The target was a chemotaxis phosphatase CheX-like domain-containing protein from Alicyclobacillus, possibly just one domain of the full protein. The site lay mostly along its helices, with adjoining loops and a short stretch of strand.

Here is the target sequence: MSTTISENDVLDSALSAVATVIPLSMRPHHKPLLVHGSYVQASMGVLIAVIGELQGRLVLDASAATFSDVAEAMYGVTLEAEMLESFVGEIGNMVAGNAVSTLSNLGITVNISPPTVLVGETKIAGFQRGVHLPLELSNSGEMNVVWMTDERK

And here is the starting design, an 86-residue minibinder: MDKEKKEDKERKKKRLVKNALKQLKIQINEYHNFVEASDGSPESKEQKRQFKKQLKRAIKFLIRLFKEHGVDIDEKKFKKKFEKLL

Backbone model:
């Protein structure tokens, strides 16, 4: 399987943002996985639309327990229910903001939507091609970085 | 009443505030780096507006986080202090 230059730029930017924001060691999968047509987010996630010189949807998804562990690592507190949902949205903001800045430094201009938090099993469909990079977070679980586009060969 | 548990709670609040401010300062620094690299185009001005909106949401999230964990904060002063940096 082969990722495109733009897919690599987005994934690298998001991975760098996650590493900057989340104070946990992380081990990315050595190769991104190809996703066709739909992606099932099993528990919790955040979706951000990206529009401009690159177009697509960026998703971060993980279990509620994993997001709660991230919050505990970042702030030293346990978050649940609506506060955890707000935190997931904020993680999306942080990652997207970092990604926009990194892409801008590469000469790529994009705008991003406000984050949409996904709670519960959610099928995200209507894209042609996606790439999925699982991240293993030490002492916690997995976080998935997913980039989805409607086109490109 | 357990004096050690009270001191633990206050120590956790101080850690929460310290970590939250560190994260906010990182985001504000990224905003300033973006603005400094900006070419003033209509596209970059729109990106700047979106970045400011994101930081305002971050400030609002932190205010809620502090309130939920018993951190006494003047919300108006906190917002004013950090929004001035944008």
């Amino acid at each position: 399987m082969s990722t495109t230059i733009s897919e690599n730029d987005v994934l690298d930017s998001a991975l760098s943002a996650v590493a900057t924001v989340i104070p946990l060691s992380m081990r990315p999968h050595h190769k991104p996985l190809l996703v066709h047509g739909s992606y099932v987010q099993a528990s919790m996630g955040v979706l951000i639309a990206v529009i401009g010189e690159l177009q697509g949807r960026l998703v971060l998804d993980a279990s509620a327990a994993t997001f709660s562990d991230v919050a505990e690592a970042m702030y030293g507190v346990t978050l649940e229910a609506e506060m955890l949902e707000s935190f997931v949205g904020e993680i999306g903001n942080m990652v997207a903001g970092n990604a926009v800045s990194t892409l801008s430094n590469l000469g790529i201009t994009v705008n991003i939507s406000p984050p949409t938090v996904l709670v519960g099993e959610t099928k995200i469909a209507g894209f042609q091609r996606g790439v999925h990079l699982p991240l293993e977070l030490s002492n916690s679980g997995e976080m998935n970085v997913v980039w989805m586009t409607d086109e490109r060969k | 009443m357990d004096k050690e548990k009270k001191e633990d709670k206050e120590r956790k609040k101080k850690r929460l505030v310290k970590n939250a401010l560190k994260q906010l300062k990182i985001q504000i620094n990224e905003y300033h780096n973006f603005v400094e690299a900006s070419d003033g185009s209509p596209e970059s001005k729109e990106q700047k507006r979106q970045f400011k909106k994101q930081l305002k949401r971050a400030i609002k999230f932190l205010i809620r986080l502090f309130k939920e964990h018993g951190v006494d904060i003047d919300e108006k002063k906190f917002k004013k202090k950090f929004e001035k940096l944008l």

Every structure was computed, and each change in binding reflects how a prediction model judged that variant's interface, with nothing measured.

At one end of the site, the target's M74, Y75, V77, L79, M83 and F87 formed a largely hydrophobic patch. The binder covered it with L16, A20 and Q23 from its first helix and F61 and L65 from its second. The other end was more polar, and there the binder's Q47 and loop residue E43 met the target's V110 and T109. In each round, a script mutated the best design so far, which I'll call the parent.

Round one tried L16E/E43L, and the modelled interaction got far weaker. The binder's L16 had rested against the target's Y75 and V77, and its E43 against T109, but now the model could not place the binder reliably. A charge on that hydrophobic patch was a plausible cause, although the two mutations could not be separated.

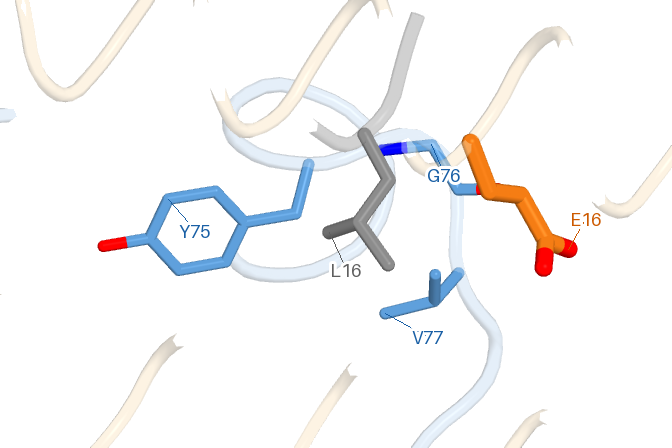
L16E beside the target's Y75, G76 and V77, with the old side chain in gray, the new one in orange and target residues in blue. These views use one predicted model apiece and draw its polar contacts as dashes; a bond that most other predictions lack is treated as absent in the text.

Round two made L16V, which left predicted binding about where it was. The shorter valine only grazed the target's Y75 and V77, and the binder's E30 lost its hydrogen bond to N98. Apparently a smaller hydrophobic residue was enough here, but the parent kept its leucine.

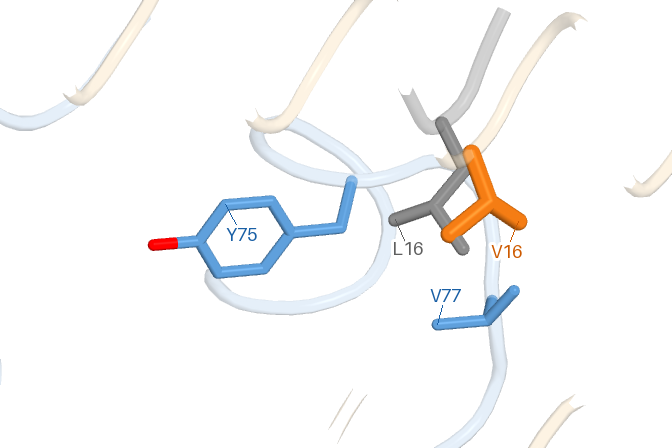
L16V with the target's Y75 and V77.

In round three, Q27Y was expected to bind about as well as the parent. The glutamine had leaned on the target's M94. The tyrosine kept that contact and added hydrogen bonds to N93 and the M94 backbone, while the binder's R57 lost its own bond to N93. The gains and the loss may have cancelled, and Q27 stayed.

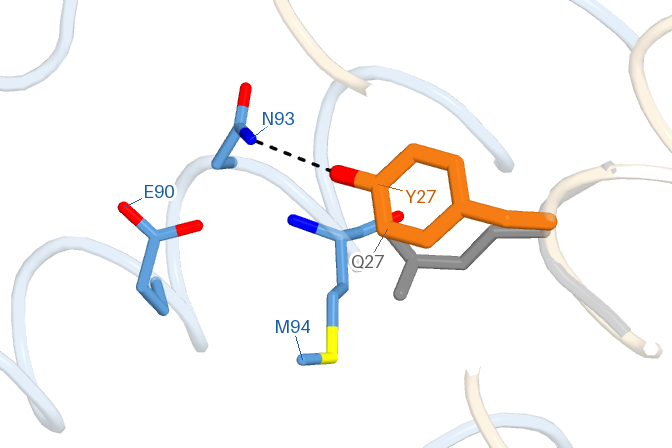
Q27Y with the target's E90, N93 and M94.

Round four brought R64H, with no real change in the modelled interaction. The arginine had formed a salt bridge with the target's E82, hydrogen-bonded to S86 and touched M83. Histidine kept only the M83 contact, and the binder's E30 lost its bond to N98. So those polar links seemed dispensable, though the mutation was not retained.

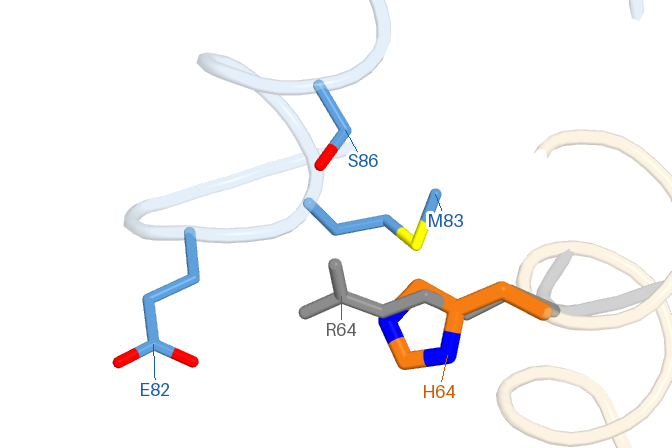
R64H with the target's E82, M83 and S86.

With F34M/Q47K in round five, predicted binding held level. The binder's F34 had only brushed the target's S104, and methionine found no lasting partner. Lysine at 47 traded the glutamine's contact and backbone bond at V110 for a contact and hydrogen bond at S104, while the binder's Q50 settled against N111. It looked like an even exchange, and the parent stood.

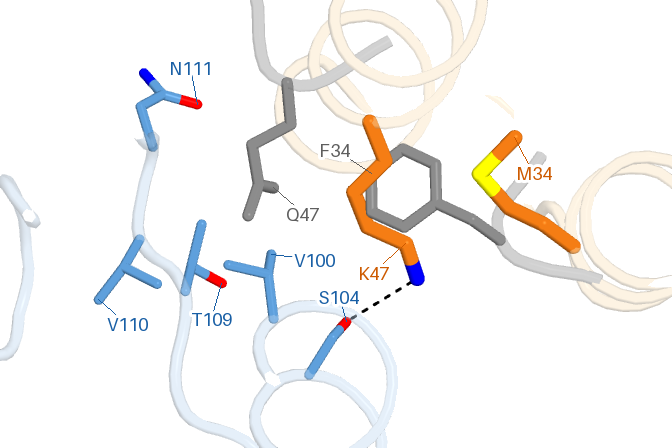
Q47K and F34M with the target's V100, S104, T109, V110 and N111.

Round six, Q50P/F61V, was expected to be a far weaker binder. The binder's Q50 had hardly reached the target's N111 and I112, but F61 had nestled among Y75, M83, S86, F87 and E90. The variant had no dependable docked position. Valine could not fill a phenyl ring's space, and proline tends to disrupt a helix, so either might have been responsible.

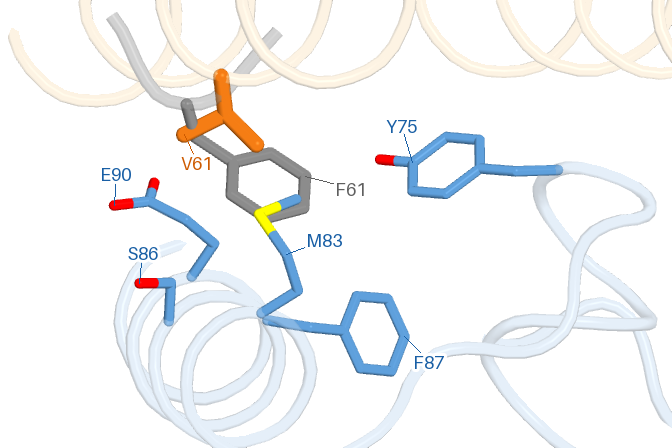
F61V with the target's Y75, M83, S86, F87 and E90.

Round seven paired R57K/L65S, and predicted binding weakened sharply. The binder's R57 had hydrogen-bonded to the target's N93 and lain against P114, while L65 had fitted against Y75, L79 and M83. The model gave no trustworthy arrangement for the variant. I would suspect the small polar serine on that greasy surface, though lysine also lacks arginine's broad hydrogen-bonding group.

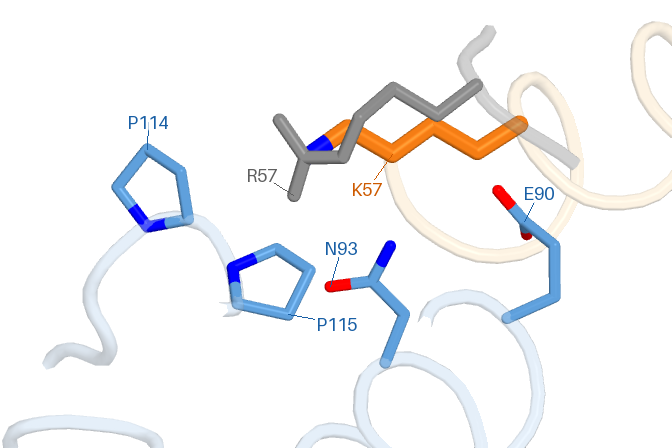
R57K with the target's E90, N93, P114 and P115.

In round eight, E43R made the modelled interaction stronger. The glutamate had touched the target's T109, whereas arginine lay against S104 and hydrogen-bonded to N105. The binder's F34 also came to rest on S101. A long hydrogen-bond donor probably suited this polar end of the site, and the variant became the parent.

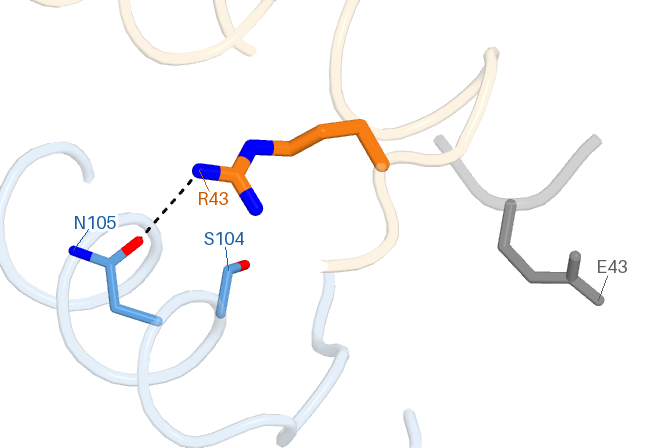
E43R with the target's S104 and N105, shown with the old binder laid onto the new pose.

Round nine tested L16F/L65M, which was expected to be a much weaker binder. Phenylalanine at 16 still met the target's Y75 and V77. Methionine at 65 kept Y75 and M83 but lost the leucine's contact with L79. That modest change hardly explained so large a drop. Both new residues were hydrophobic, so shape may have mattered, at one position or both.

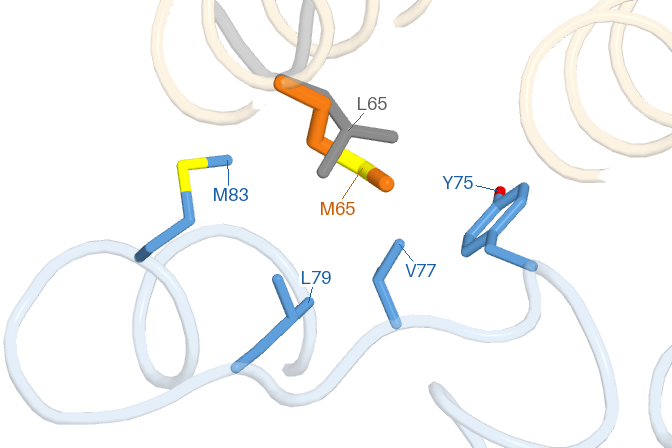
L65M with the target's Y75, V77, L79 and M83.

R15N, in round ten, made no appreciable difference to predicted binding. The arginine had skimmed the target's G76, and the asparagine skimmed Y75 instead. This position seemed too peripheral to matter much, and the parent was unchanged.

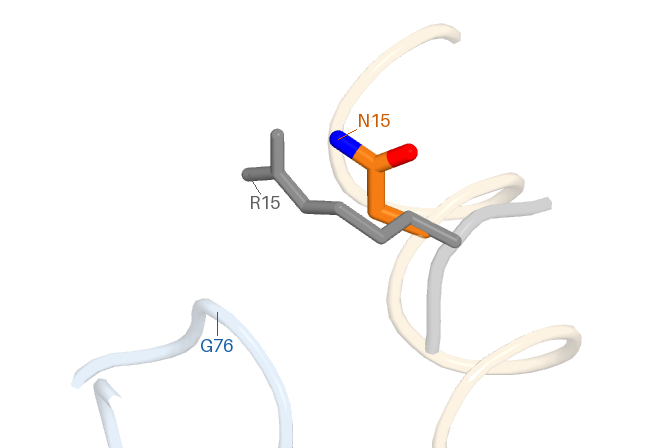
R15N with the target's G76.

Round eleven introduced S41Q/Q47E, and the modelled interaction got weaker. Binder position 41 merely shifted its faint contact from the target's S104 and N105 to T109. In this parent, Q47 had hydrogen-bonded to S104 and the V110 backbone, and through its own backbone to N111. Glutamate lost all of these, although the binder's R43 gained a bond to S104. Glutamate's side chain cannot donate a hydrogen bond as glutamine's or lysine's can, which made it the likelier cause, without proving it.

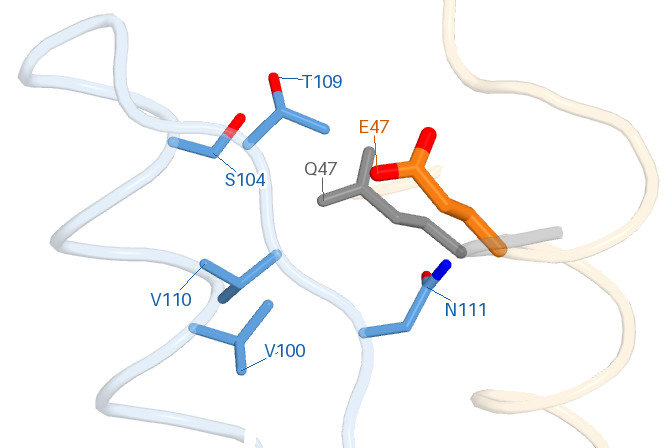
Q47E with the target's V100, S104, T109, V110 and N111.

In round twelve came F61Y, and the modelled interaction became far weaker. The tyrosine stayed against the target's S86, F87 and E90 but lost Y75 and M83. Elsewhere, the binder's Q27 gained a hydrogen bond to N98 and E30 a contact with T20, without making up the loss. Here a single added hydroxyl was the only change, suggesting a snug hydrophobic pocket with no place for a polar tip.

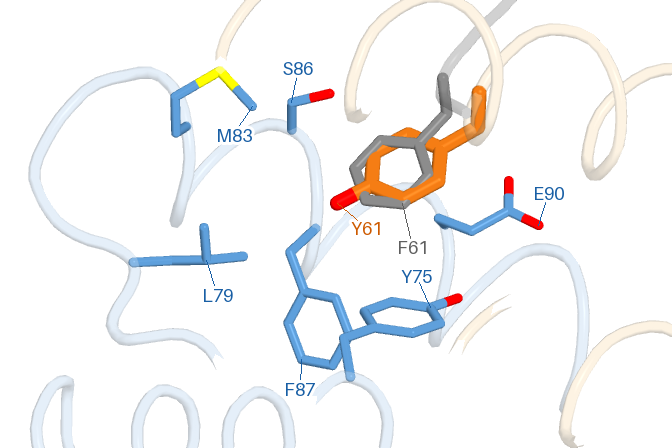
F61Y with the target's Y75, L79, M83, S86, F87 and E90.

Round thirteen's A58G left the modelled interaction essentially unchanged. Alanine had only just reached the target's E90, and glycine sat loosely near E90 and N93. The methyl group apparently contributed little, and the parent kept it.

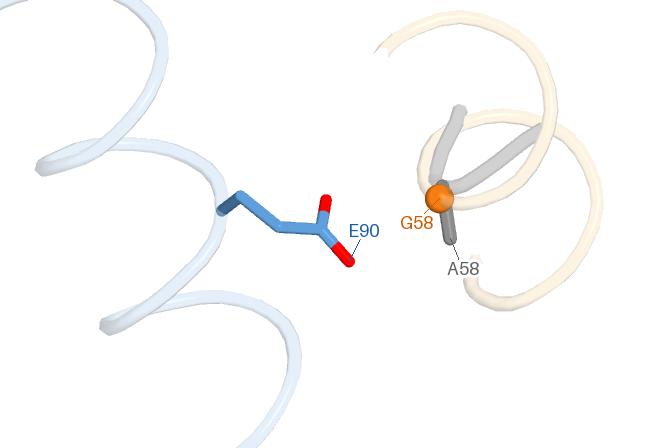
A58G with the target's E90.

Round fourteen combined Q23I/E68H, which was expected to be a stronger binder. In the parent, Q23 had touched the target's M74 and M94, whereas isoleucine lay against M74 and Y75. Histidine at 68 met M83, just as the glutamate had. Both mutations plausibly suited the hydrophobic patch, one by removing an amide and the other a negative charge. Neither could be credited alone, and both went into the new parent.

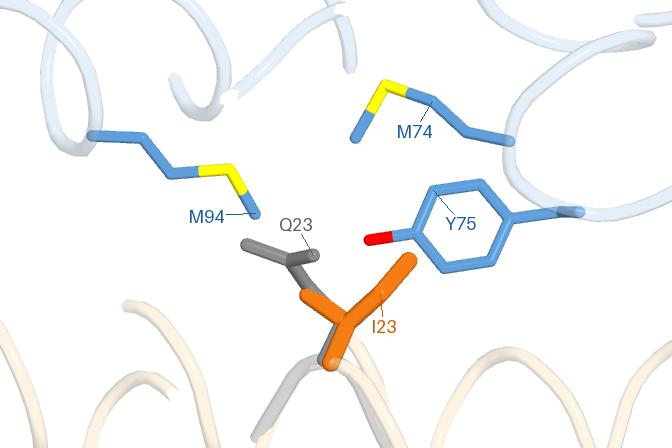
Q23I with the target's M74, Y75 and M94.

For R15H in round fifteen, predicted binding stayed about the same. Arginine had lightly touched the target's Y75 and G76, and histidine brushed only Y75. The binder's F34 picked up a contact with V100, and E46 one with N111, to no evident benefit. Position 15 again looked tolerant, and the arginine remained.

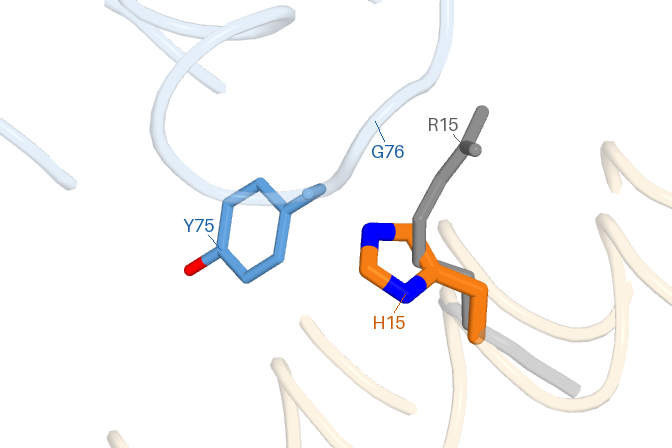
R15H with the target's Y75 and G76.

Round sixteen, K18R/N19L, was expected to bind much like its parent. Neither lysine nor arginine at 18 had a persistent partner on the target. At 19, leucine gave up the asparagine's hydrogen bond to the target's M74 backbone and leaned on Y75 instead. The hydrophobic contact may have offset the lost bond, and the pair was not carried forward.

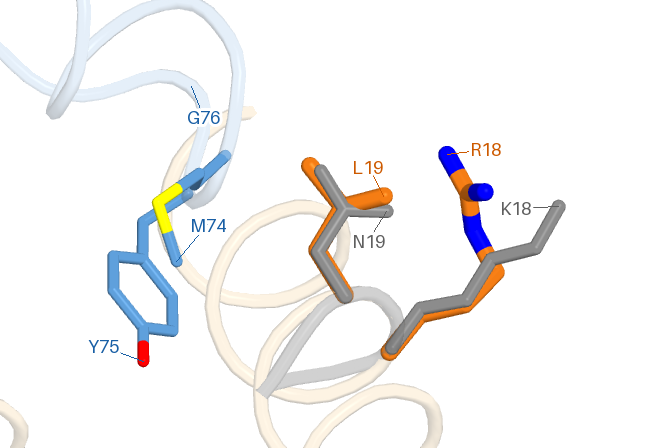
N19L and K18R with the target's M74, Y75 and G76.

Round seventeen tried F34Y/E46N, and the modelled interaction held steady. Tyrosine at 34 lost the phenylalanine's contact with the target's S101, while asparagine at 46 turned a faint contact with N111 into a hydrogen bond. The binder's R43 left N105 for a salt bridge with the target's E53 and a contact and hydrogen bond with T109. Meanwhile, the binder's Q27 lost M94, and Q47 lost its bond to the V110 backbone. These rearrangements seemed to balance, and the parent was kept.

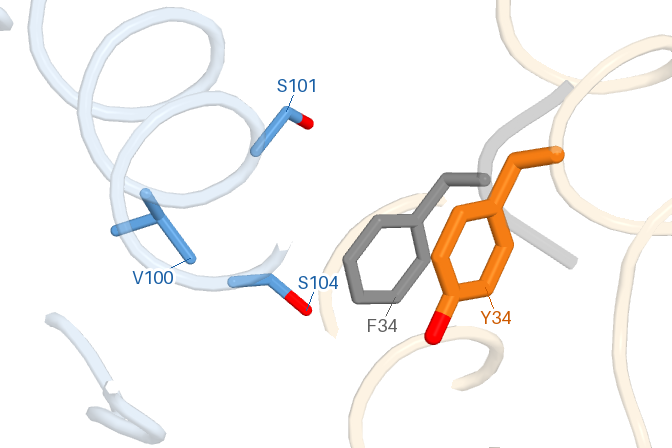
F34Y with the target's V100, S101 and S104.

The best design overall was therefore the one from round fourteen, carrying Q23I/E43R/E68H. It was expected to be a far stronger binder than the start, and its interface was modelled with confidence.

Here is its sequence: MDKEKKEDKERKKKRLVKNALKILKIQINEYHNFVEASDGSPRSKEQKRQFKKQLKRAIKFLIRLFKHHGVDIDEKKFKKKFEKLL

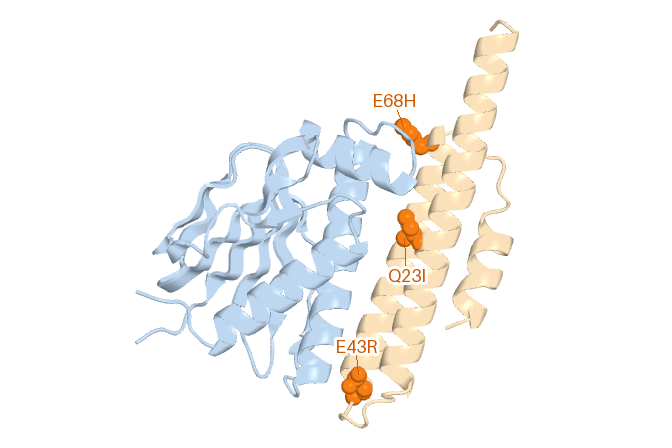
The whole final complex, with the target in pale blue, the binder in pale orange and the side chains that differ from the start as orange spheres.

So what did this target want from a binder? The predictions favored, above all, well-fitted hydrophobic side chains over the patch around the target's Y75 and M83. The clearest case was phenylalanine at binder position 61, where even tyrosine was costly. Beside it they favored leucine at 65 and leucine or valine at 16, along with isoleucine at 23 and histidine at 68 as a pair.

Toward the polar end, the predictions favored long hydrogen-bond donors: arginine at binder position 43, reaching the target's N105, and glutamine or lysine at 47, near S104. The binder's R57 stayed against the target's N93, P114 and P115, though its importance was never isolated. Binder positions 15, 18, 19, 27, 34, 46, 58 and 64 tolerated the substitutions tried, and extra hydrogen bonds did not by themselves strengthen predicted binding.

The firmest thing to avoid was a polar tip at binder position 61. With less certainty, since each came with a second mutation, the predictions also argued against glutamate or phenylalanine at 16, glutamate at 47, proline at 50, valine at 61, and serine or methionine at 65.